# Redesigning a minibinder for a 4'-phosphopantetheinyl transferase

The target is a 4'-phosphopantetheinyl transferase superfamily protein from Cyanophyceae.

Target sequence: MFQDSVARTKIKGVGVDIASISRIAQLIKNYDRETLTTVFTAGELDYCSSASDLELAYTLCFAIKESVGKALATGLVDIDWHEIEAELNNDRPKICLHGKAHVREQKLGIKKWLVNWWEWECYVLVHVLAV

Starting binder: MFFFFFYYDDDDDKKFDYILDKIAEEMADDILEMLDKIEDEDLDEDDLYKVFNMLDPQGSEDLDEKIKEYEEILKKQ

A model of the two together, with the target as the first chain:
């Protein structure tokens, strides 16, 4: 019985976040790298710090983490921020979960993350779908 | 979603974060409602991205108006 196309794309969660670019810029200005690694992975820090619009890149990573936390239905309780990794080297971000966040997505049956984002004035808007 | 290291000291900043969170919650609810309406359709990942792209708030007066509405509510408190 072929049922793949209907039952296989069931949505496990939705997350939306709107982040202020100027406020994230203040965050990265006010904290050293050691502190920022509690939020961002080393890969995210390396990518964002060398991006042509680094404040936008950091804001996108931050909003993705918030959105994923919301889609997991518990926010980021018991999950460290750096366990949600955004890979920004392509037109569409990719999401990779580690540690406790990865355990959570497995328990929820999440197989893939779909991400859309937009820059609007001084904000970044992110939608994520857990499928 | 707040760490004390990332907490903003300005009360207006905290109220603004609340506004953005409420607007984001409303958007997530709207997305879920839209997806429920198309649940019976035979959708793959490409179809879901098409639905996502239709939710693009680019140039949306709704978002600006919602922000202003919440700002006014908070001023009256």
């Amino acid at each position: 019985m072929f049922q793949d196309s209907v039952a296989r794309t069931k949505i496990k969660g939705v997350g939306v976040d709107i982040a202020s670019i100027s406020r994230i810029a203040q965050l990265i200005k006010n904290y050293d790298r050691e502190t920022l690694t509690t939020v961002f992975t080393a890969g995210e820090l390396d990518y964002c710090s060398s991006a042509s619009d680094l404040e936008l890149a950091y804001t996108l990573c931050f909003a993705i983490k918030e959105s994923v936390g919301k889609a997991l239905a518990t926010g980021l309780v018991d999950i460290d921020w750096h366990e949600i990794e955004a890979e920004l080297n392509n037109d569409r971000p990719k999401i990779c979960l580690h540690g406790k966040a990865h355990v959570r997505e497995q328990k929820l049956g999440i197989k893939k993350w779909l991400v859309n984002w937009w820059e609007w004035e001084c904000y970044v808007l992110v939608h994520v779908l857990a499928v | 979603m707040f760490f004390f290291f990332f907490y903003y000291d300005d009360d207006d900043d905290k109220k603004f974060d609340y506004i953005l969170d409420k607007i984001a919650e409303e958007m997530a609810d709207d997305i879920l409602e839209m997806l429920d309406k198309i649940e019976d359709e035979d959708l793959d990942e490409d179809d879901l991205y098409k639905v996502f792209n239709m939710l693009d708030p680019q140039g949306s007066e709704d978002l600006d108006e919602k922000i202003k509405e919440y700002e006014e509510i908070l001023k009256k408190q």

All structures and binding effects here, however plausible, are computed rather than measured.

## L20H, I23V and L63H

In the binder's first helix, Leu20 touches target Ile18 and Tyr123, and Ile23 also meets Ile18. In its second, Leu63 rests on target Trp120. What do two histidines and a valine do?

Result: The mutant is predicted to bind worse. His20 and Val23 keep their partners, but His63 loses Trp120. Polar histidine may suit these hydrophobic patches poorly.

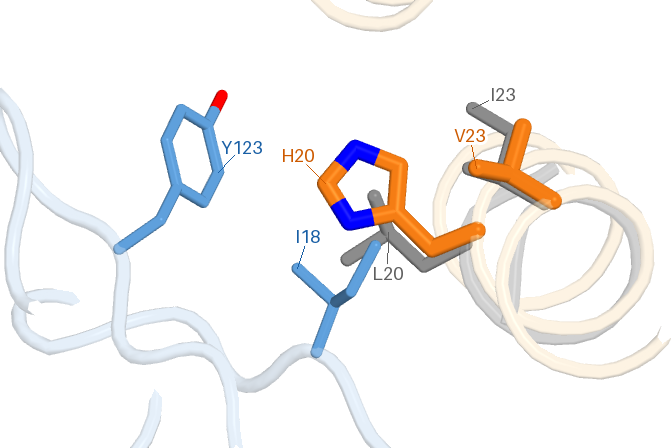
L20H and I23V beside target Ile18 and Tyr123, with old side chains gray, new ones orange and target residues blue. In every panel, a dashed line is a polar contact in that particular model; a bond that most other predictions lack is treated as absent in the text.

## L20F, L43A and D56A

Leu20 lies against target Ile18 and Tyr123, the loop backbone at Leu43 hydrogen-bonds to target Thr9, and second-helix Asp56 bonds to target Trp118. How do a phenylalanine and two alanines fare?

Result: This mutant outperforms in silico and becomes the parent sequence. The binder shifts: Phe20 adds target Trp120, the Ala43 backbone bonds to target Lys10, and Ala56 still touches Trp118. Aromatic packing may help, though no substitution can be credited alone.

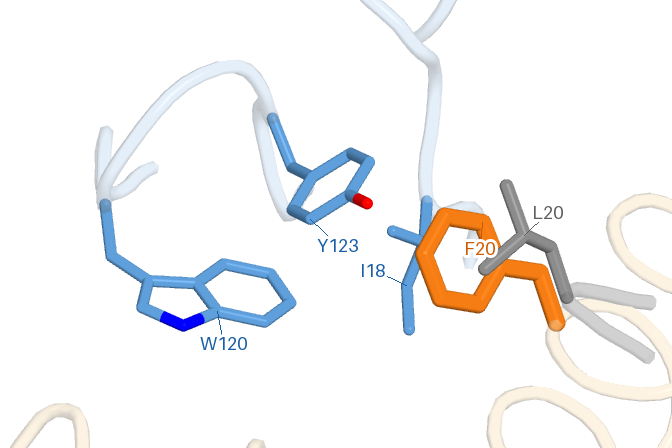
L20F among target Ile18, Trp120 and Tyr123.

## Y7M and A28N

Loop residue Tyr7 contacts target Leu27, Asn30 and Tyr31, while first-helix Ala28 sits on target Val16. What follows from methionine and asparagine?

Result: The pair is expected to reduce affinity. Asn28 bonds to the target backbone at Gly15 and Val16, but Met7 only grazes Tyr31. The new bonds may not repay the lost ring contacts and the cost of burying an amide.

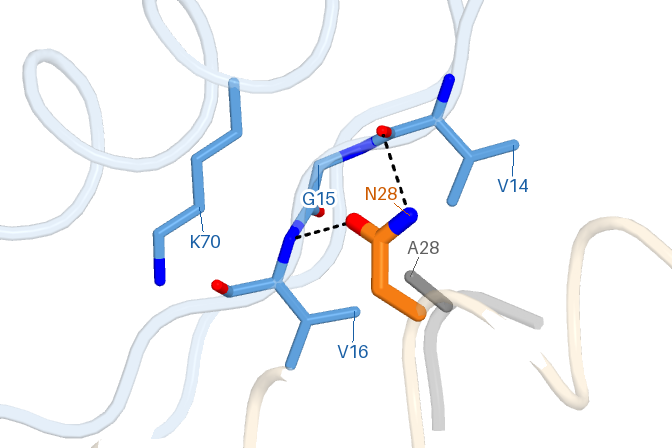
A28N near target Val14, Gly15, Val16 and Lys70.

## L32I and D44V

First-helix Leu32 meets target Val14, and loop residue Asp44 brushes target Lys10. Do beta-branched replacements matter?

Result: Predicted binding is about the same, and the parent sequence stays. Ile32 keeps Val14 and Val44 has no stable partner, so the interface seems little altered.

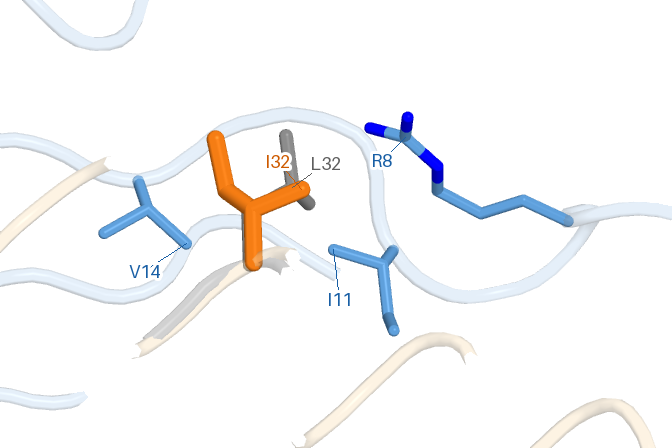
L32I with target Arg8, Ile11 and Val14.

## F20L and F52L

Phe20 touches target Ile18, Trp120 and Tyr123. Second-helix Phe52 nestles among target Leu114, Asn116, His127, Val128 and Leu129. What if both become leucine?

Result: The mutant ties in silico and is not kept. Leu20 loses Trp120, and Leu52 loses Leu114 and Val128. The shifted binder gains salt bridges from its Asp21 and Glu45 to target Lys70 and Lys112, which may compensate.

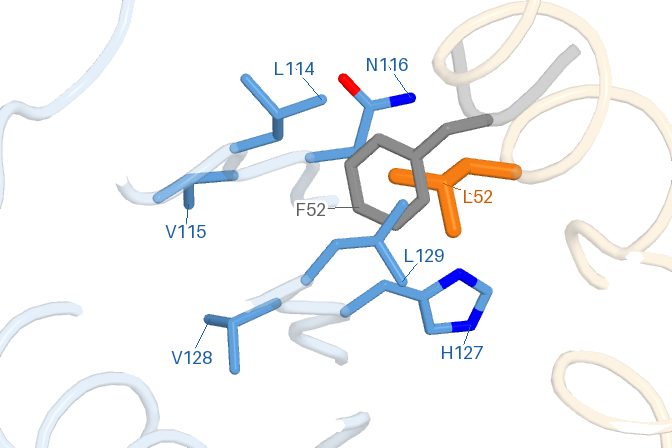
F52L amid target Leu114, Asn116, His127 and Leu129.

## A24G and L63Q

First-helix Ala24 rests on target Val16, and Leu63 on target Trp120. How do glycine and glutamine compare?

Result: The mutant is predicted to bind far worse. It cannot be placed reliably on the target, so contacts offer no explanation. Glycine may loosen the helix, and glutamine may weaken hydrophobic packing.

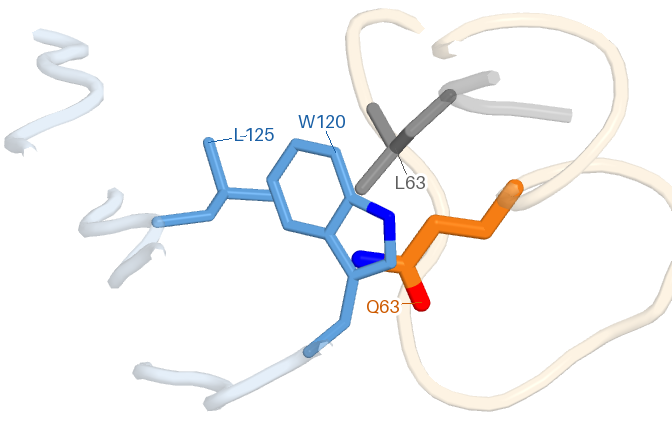
L63Q, laid onto the parent sequence's pose, near target Trp120 and Leu125.

## I31Y, A43R and L55Q

First-helix Ile31 contacts target Val14 and His127, the Ala43 backbone bonds to target Lys10, and second-helix Leu55 skims His127. What do more polar side chains bring?

Result: Together they underperform in silico. Tyr31 meets target Val14 and Leu129, and Gln55 meets His127, but the binder shifts and its bonds to Lys10 disappear. The added bulk may displace it.

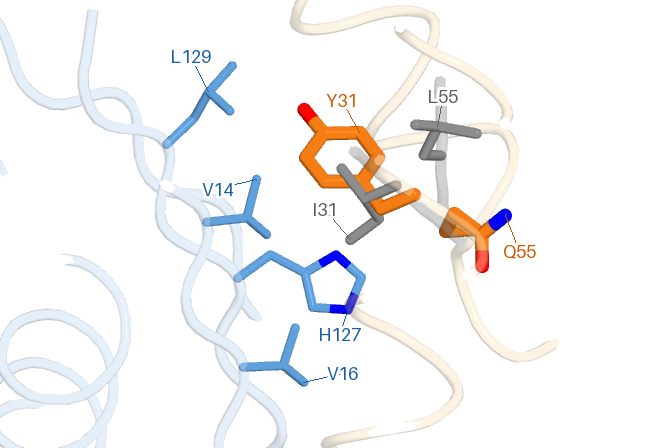
I31Y and L55Q by target Val14, Val16, His127 and Leu129.

## P57K

Pro57, in the second helix, lies against target Trp118 and Leu125. What happens with lysine there?

Result: P57K is expected to enhance affinity and joins the parent sequence. Lys57 has no lasting contact here, but binder Ala56 gains target Asn116 and His127, and binder Ser60 gains Trp118. Proline disrupts helical hydrogen bonding, so its removal may let the neighbors settle closer.

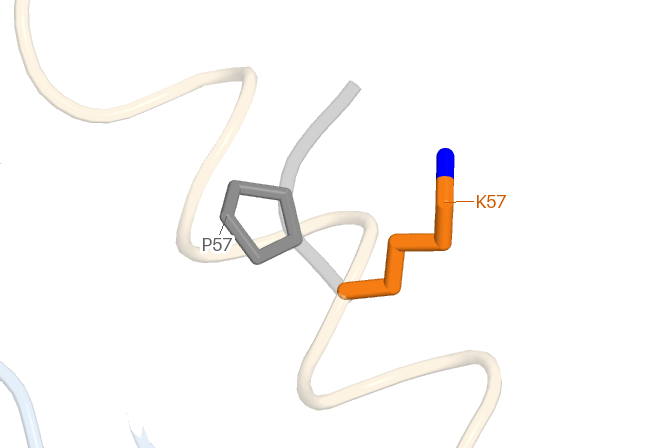
P57K, with the old binder laid onto the new pose and no target residue near enough to draw.

## F52I and L63E

Phe52 now touches target Leu114, His127, Val128 and Leu129, while Leu63 meets target Trp120. How do isoleucine and glutamate perform?

Result: They are expected to reduce affinity sharply. The binder moves, and Ile52 reaches only target Asn116 and Leu129, while Glu63 stays on Trp120. Both thinner packing and a charge against the ring could contribute.

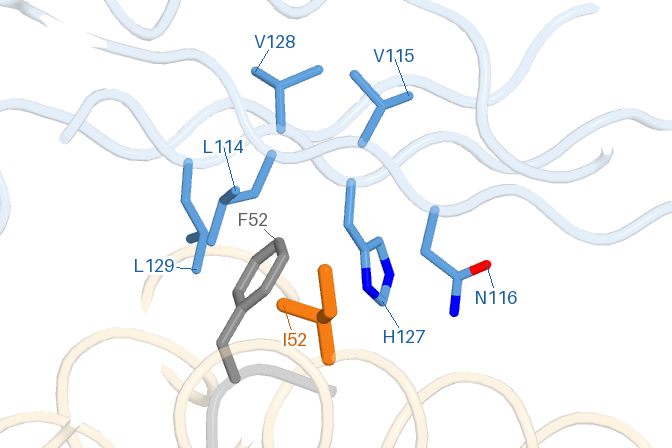
F52I among target Leu114, Asn116, His127 and Leu129.

## S60F and D64P

Along the second helix, Ser60 touches target Trp118, and Asp64 hydrogen-bonds to target Trp120 near the like-charged target Glu121. What do phenylalanine and proline change?

Result: Predicted to bind better, this mutant becomes the parent sequence. Phe60 spans target Trp118, Trp120 and Leu125, whereas Pro64 has no steady partner. The gain may reflect hydrophobic burial, relief of charge repulsion, or both.

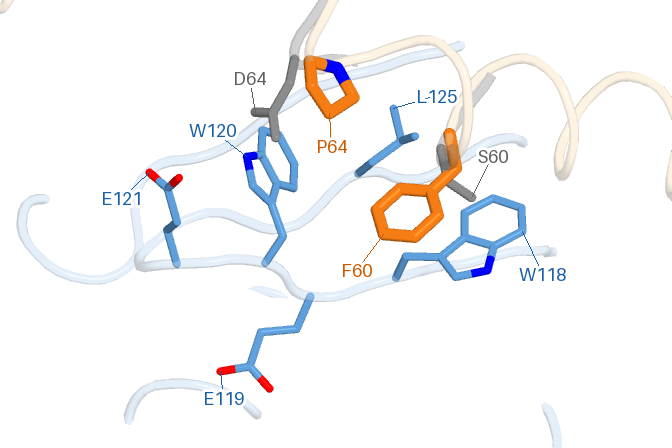
S60F and D64P beside target Trp118, Trp120, Glu121 and Leu125.

## F2S, D13E and A24E

Loop residue Phe2 has no regular partner, first-helix Asp13 forms a salt bridge with target Arg23, and Ala24 touches target Val16. What comes of a serine and two glutamates?

Result: Expected affinity barely moves, and the parent sequence stands. Ser2 brushes target Trp81, and Glu13 keeps the bridge. Glu24 pairs with target Lys70 but approaches target Asp17, so attraction and repulsion may cancel.

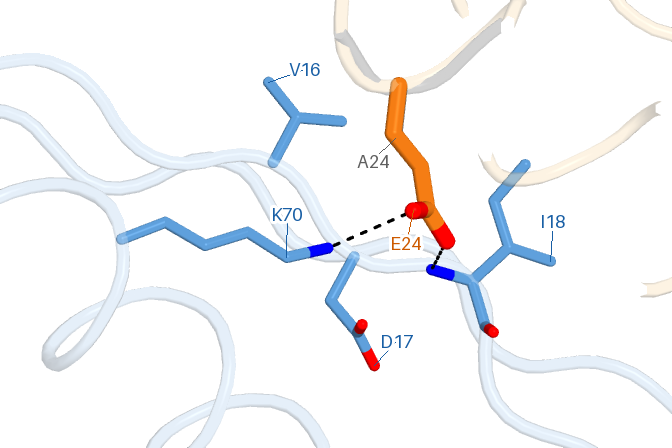
A24E with target Val16, Asp17, Ile18 and Lys70.

## A28Q and F52V

Ala28 sits on target Val16, and Phe52 on target Leu114, His127, Val128 and Leu129. What if one grows while the other shrinks?

Result: The mutant underperforms in silico. In a shifted pose, Gln28 bonds to the Val16 backbone, and Val52 keeps only His127 and Leu129. Valine may underfill its site, or an amide at binder position 28 may be costly.

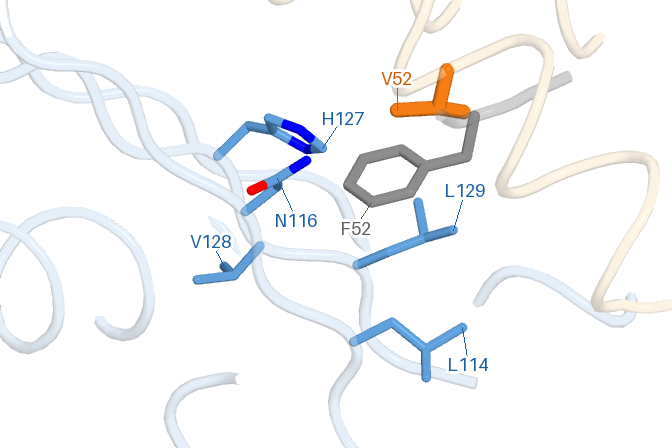
F52V near target Leu114, His127, Val128 and Leu129.

## A24E

Ala24 contacts just target Val16. What does glutamate do on its own?

Result: The mutant matches the parent sequence in silico and is set aside. Glu24 bonds to the backbone of target Ile18 and again pairs with target Lys70. Repulsion from target Asp17 and the cost of shedding water may offset both.

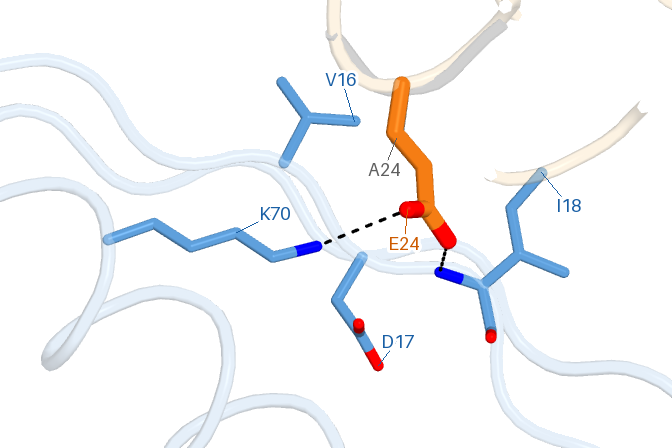
A24E beside target Val16, Asp17, Ile18 and Lys70.

## F4Y, A24E and G59N

Ala24 touches target Val16, while loop residue Phe4 and second-helix Gly59 lack stable contacts. Does adding tyrosine and asparagine to the glutamate alter anything?

Result: Binding is predicted to stay similar, and none is carried forward. Glu24 repeats its contacts, Tyr4 remains unengaged, and Asn59 hydrogen-bonds to target His127, apparently to little effect.

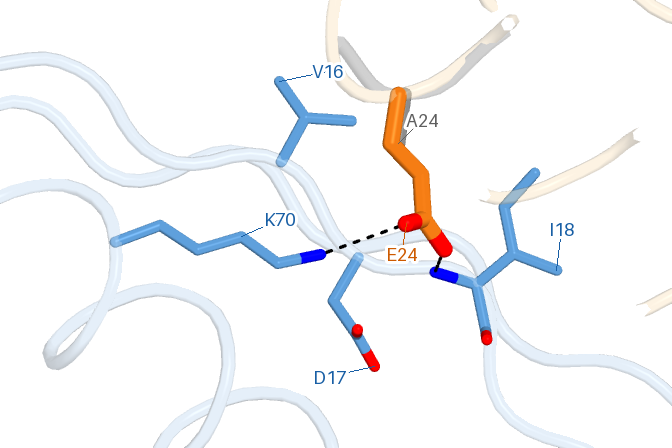
A24E among target Val16, Asp17, Ile18 and Lys70.

## F2S and Y49E

Phe2 makes no consistent contact, while second-helix Tyr49 leans on target Lys112, Leu114 and Val131. How do serine and glutamate fare?

Result: The computed outcome is about even, leaving the parent sequence in place. Ser2 stays free. Glu49 keeps Leu114 and forms a salt bridge with Lys112, perhaps balancing the lost ring packing.

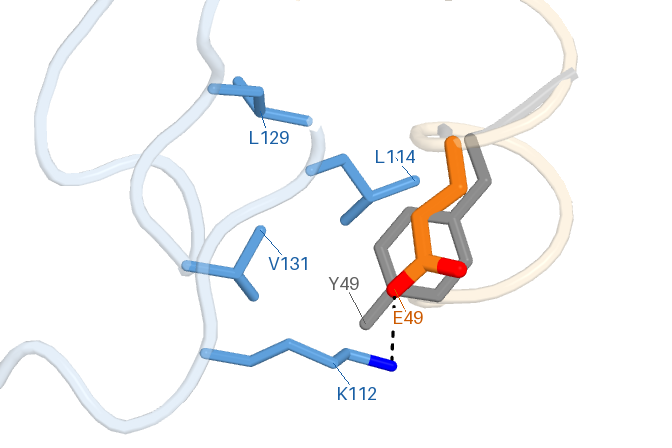
Y49E near target Lys112, Leu114, Leu129 and Val131.

## G59N

Gly59 has no steady hold on the target. What does asparagine alone contribute?

Result: Little change in affinity is expected, and it is not adopted. Asn59 again bonds to target His127, while binder Met27 again loses target Leu125, possibly an even trade.

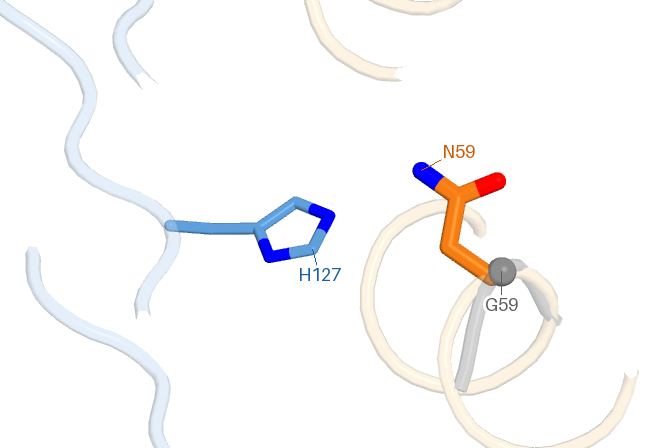
G59N next to target His127.

## L48I

Second-helix Leu48 lies against target Lys10 and Ile11. Does its isomer behave differently?

Result: The two perform alike in silico, so leucine stays. Ile48 keeps both partners, suggesting that this site accepts either shape.

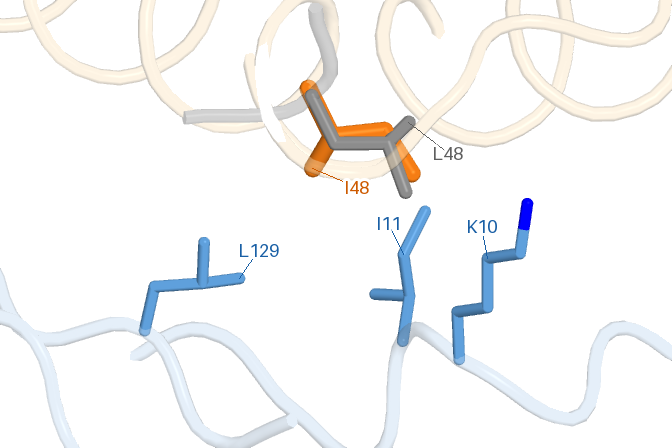
L48I with target Lys10, Ile11 and Leu129.

## The final design and what this target wants

The best design carries L20F, L43A, D56A, P57K, S60F and D64P, and is predicted to bind far better than the starting binder.

Final binder: MFFFFFYYDDDDDKKFDYIFDKIAEEMADDILEMLDKIEDEDADEDDLYKVFNMLAKQGFEDLPEKIKEYEEILKKQ

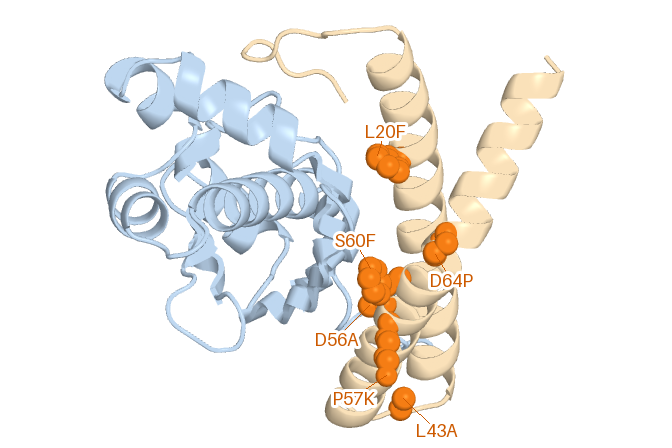
The whole final complex, with the target pale blue, the binder pale orange and side chains that differ from the start as orange spheres.

The predictions favor two helices laying hydrophobic side chains across the target's strands. On the first, binder Phe20, Ala24, Met27, Ala28, Ile31 and Leu32 cover target Val14, Val16 and Ile18, while binder Asp13 and Asp17 pair with target Arg23. On the second, binder Phe52 covers the patch around target Leu114 and Leu129, and binder Ala56, Phe60 and Leu63 cover target Trp118 and Trp120. Lysine is preferred to proline at binder position 57, and touches Trp118 in the final model.

The favored binder has aromatic rings at 20, 52 and 60, although leucines at 20 and 52 together are tolerated. Changes to avoid, each seen only in combination, include polar residues at 63, amides at 28, beta-branched residues at 52 and glycine at 24. Extra hydrogen bonds or salt bridges from binder positions 24, 49 and 59 bring no clear predicted gain.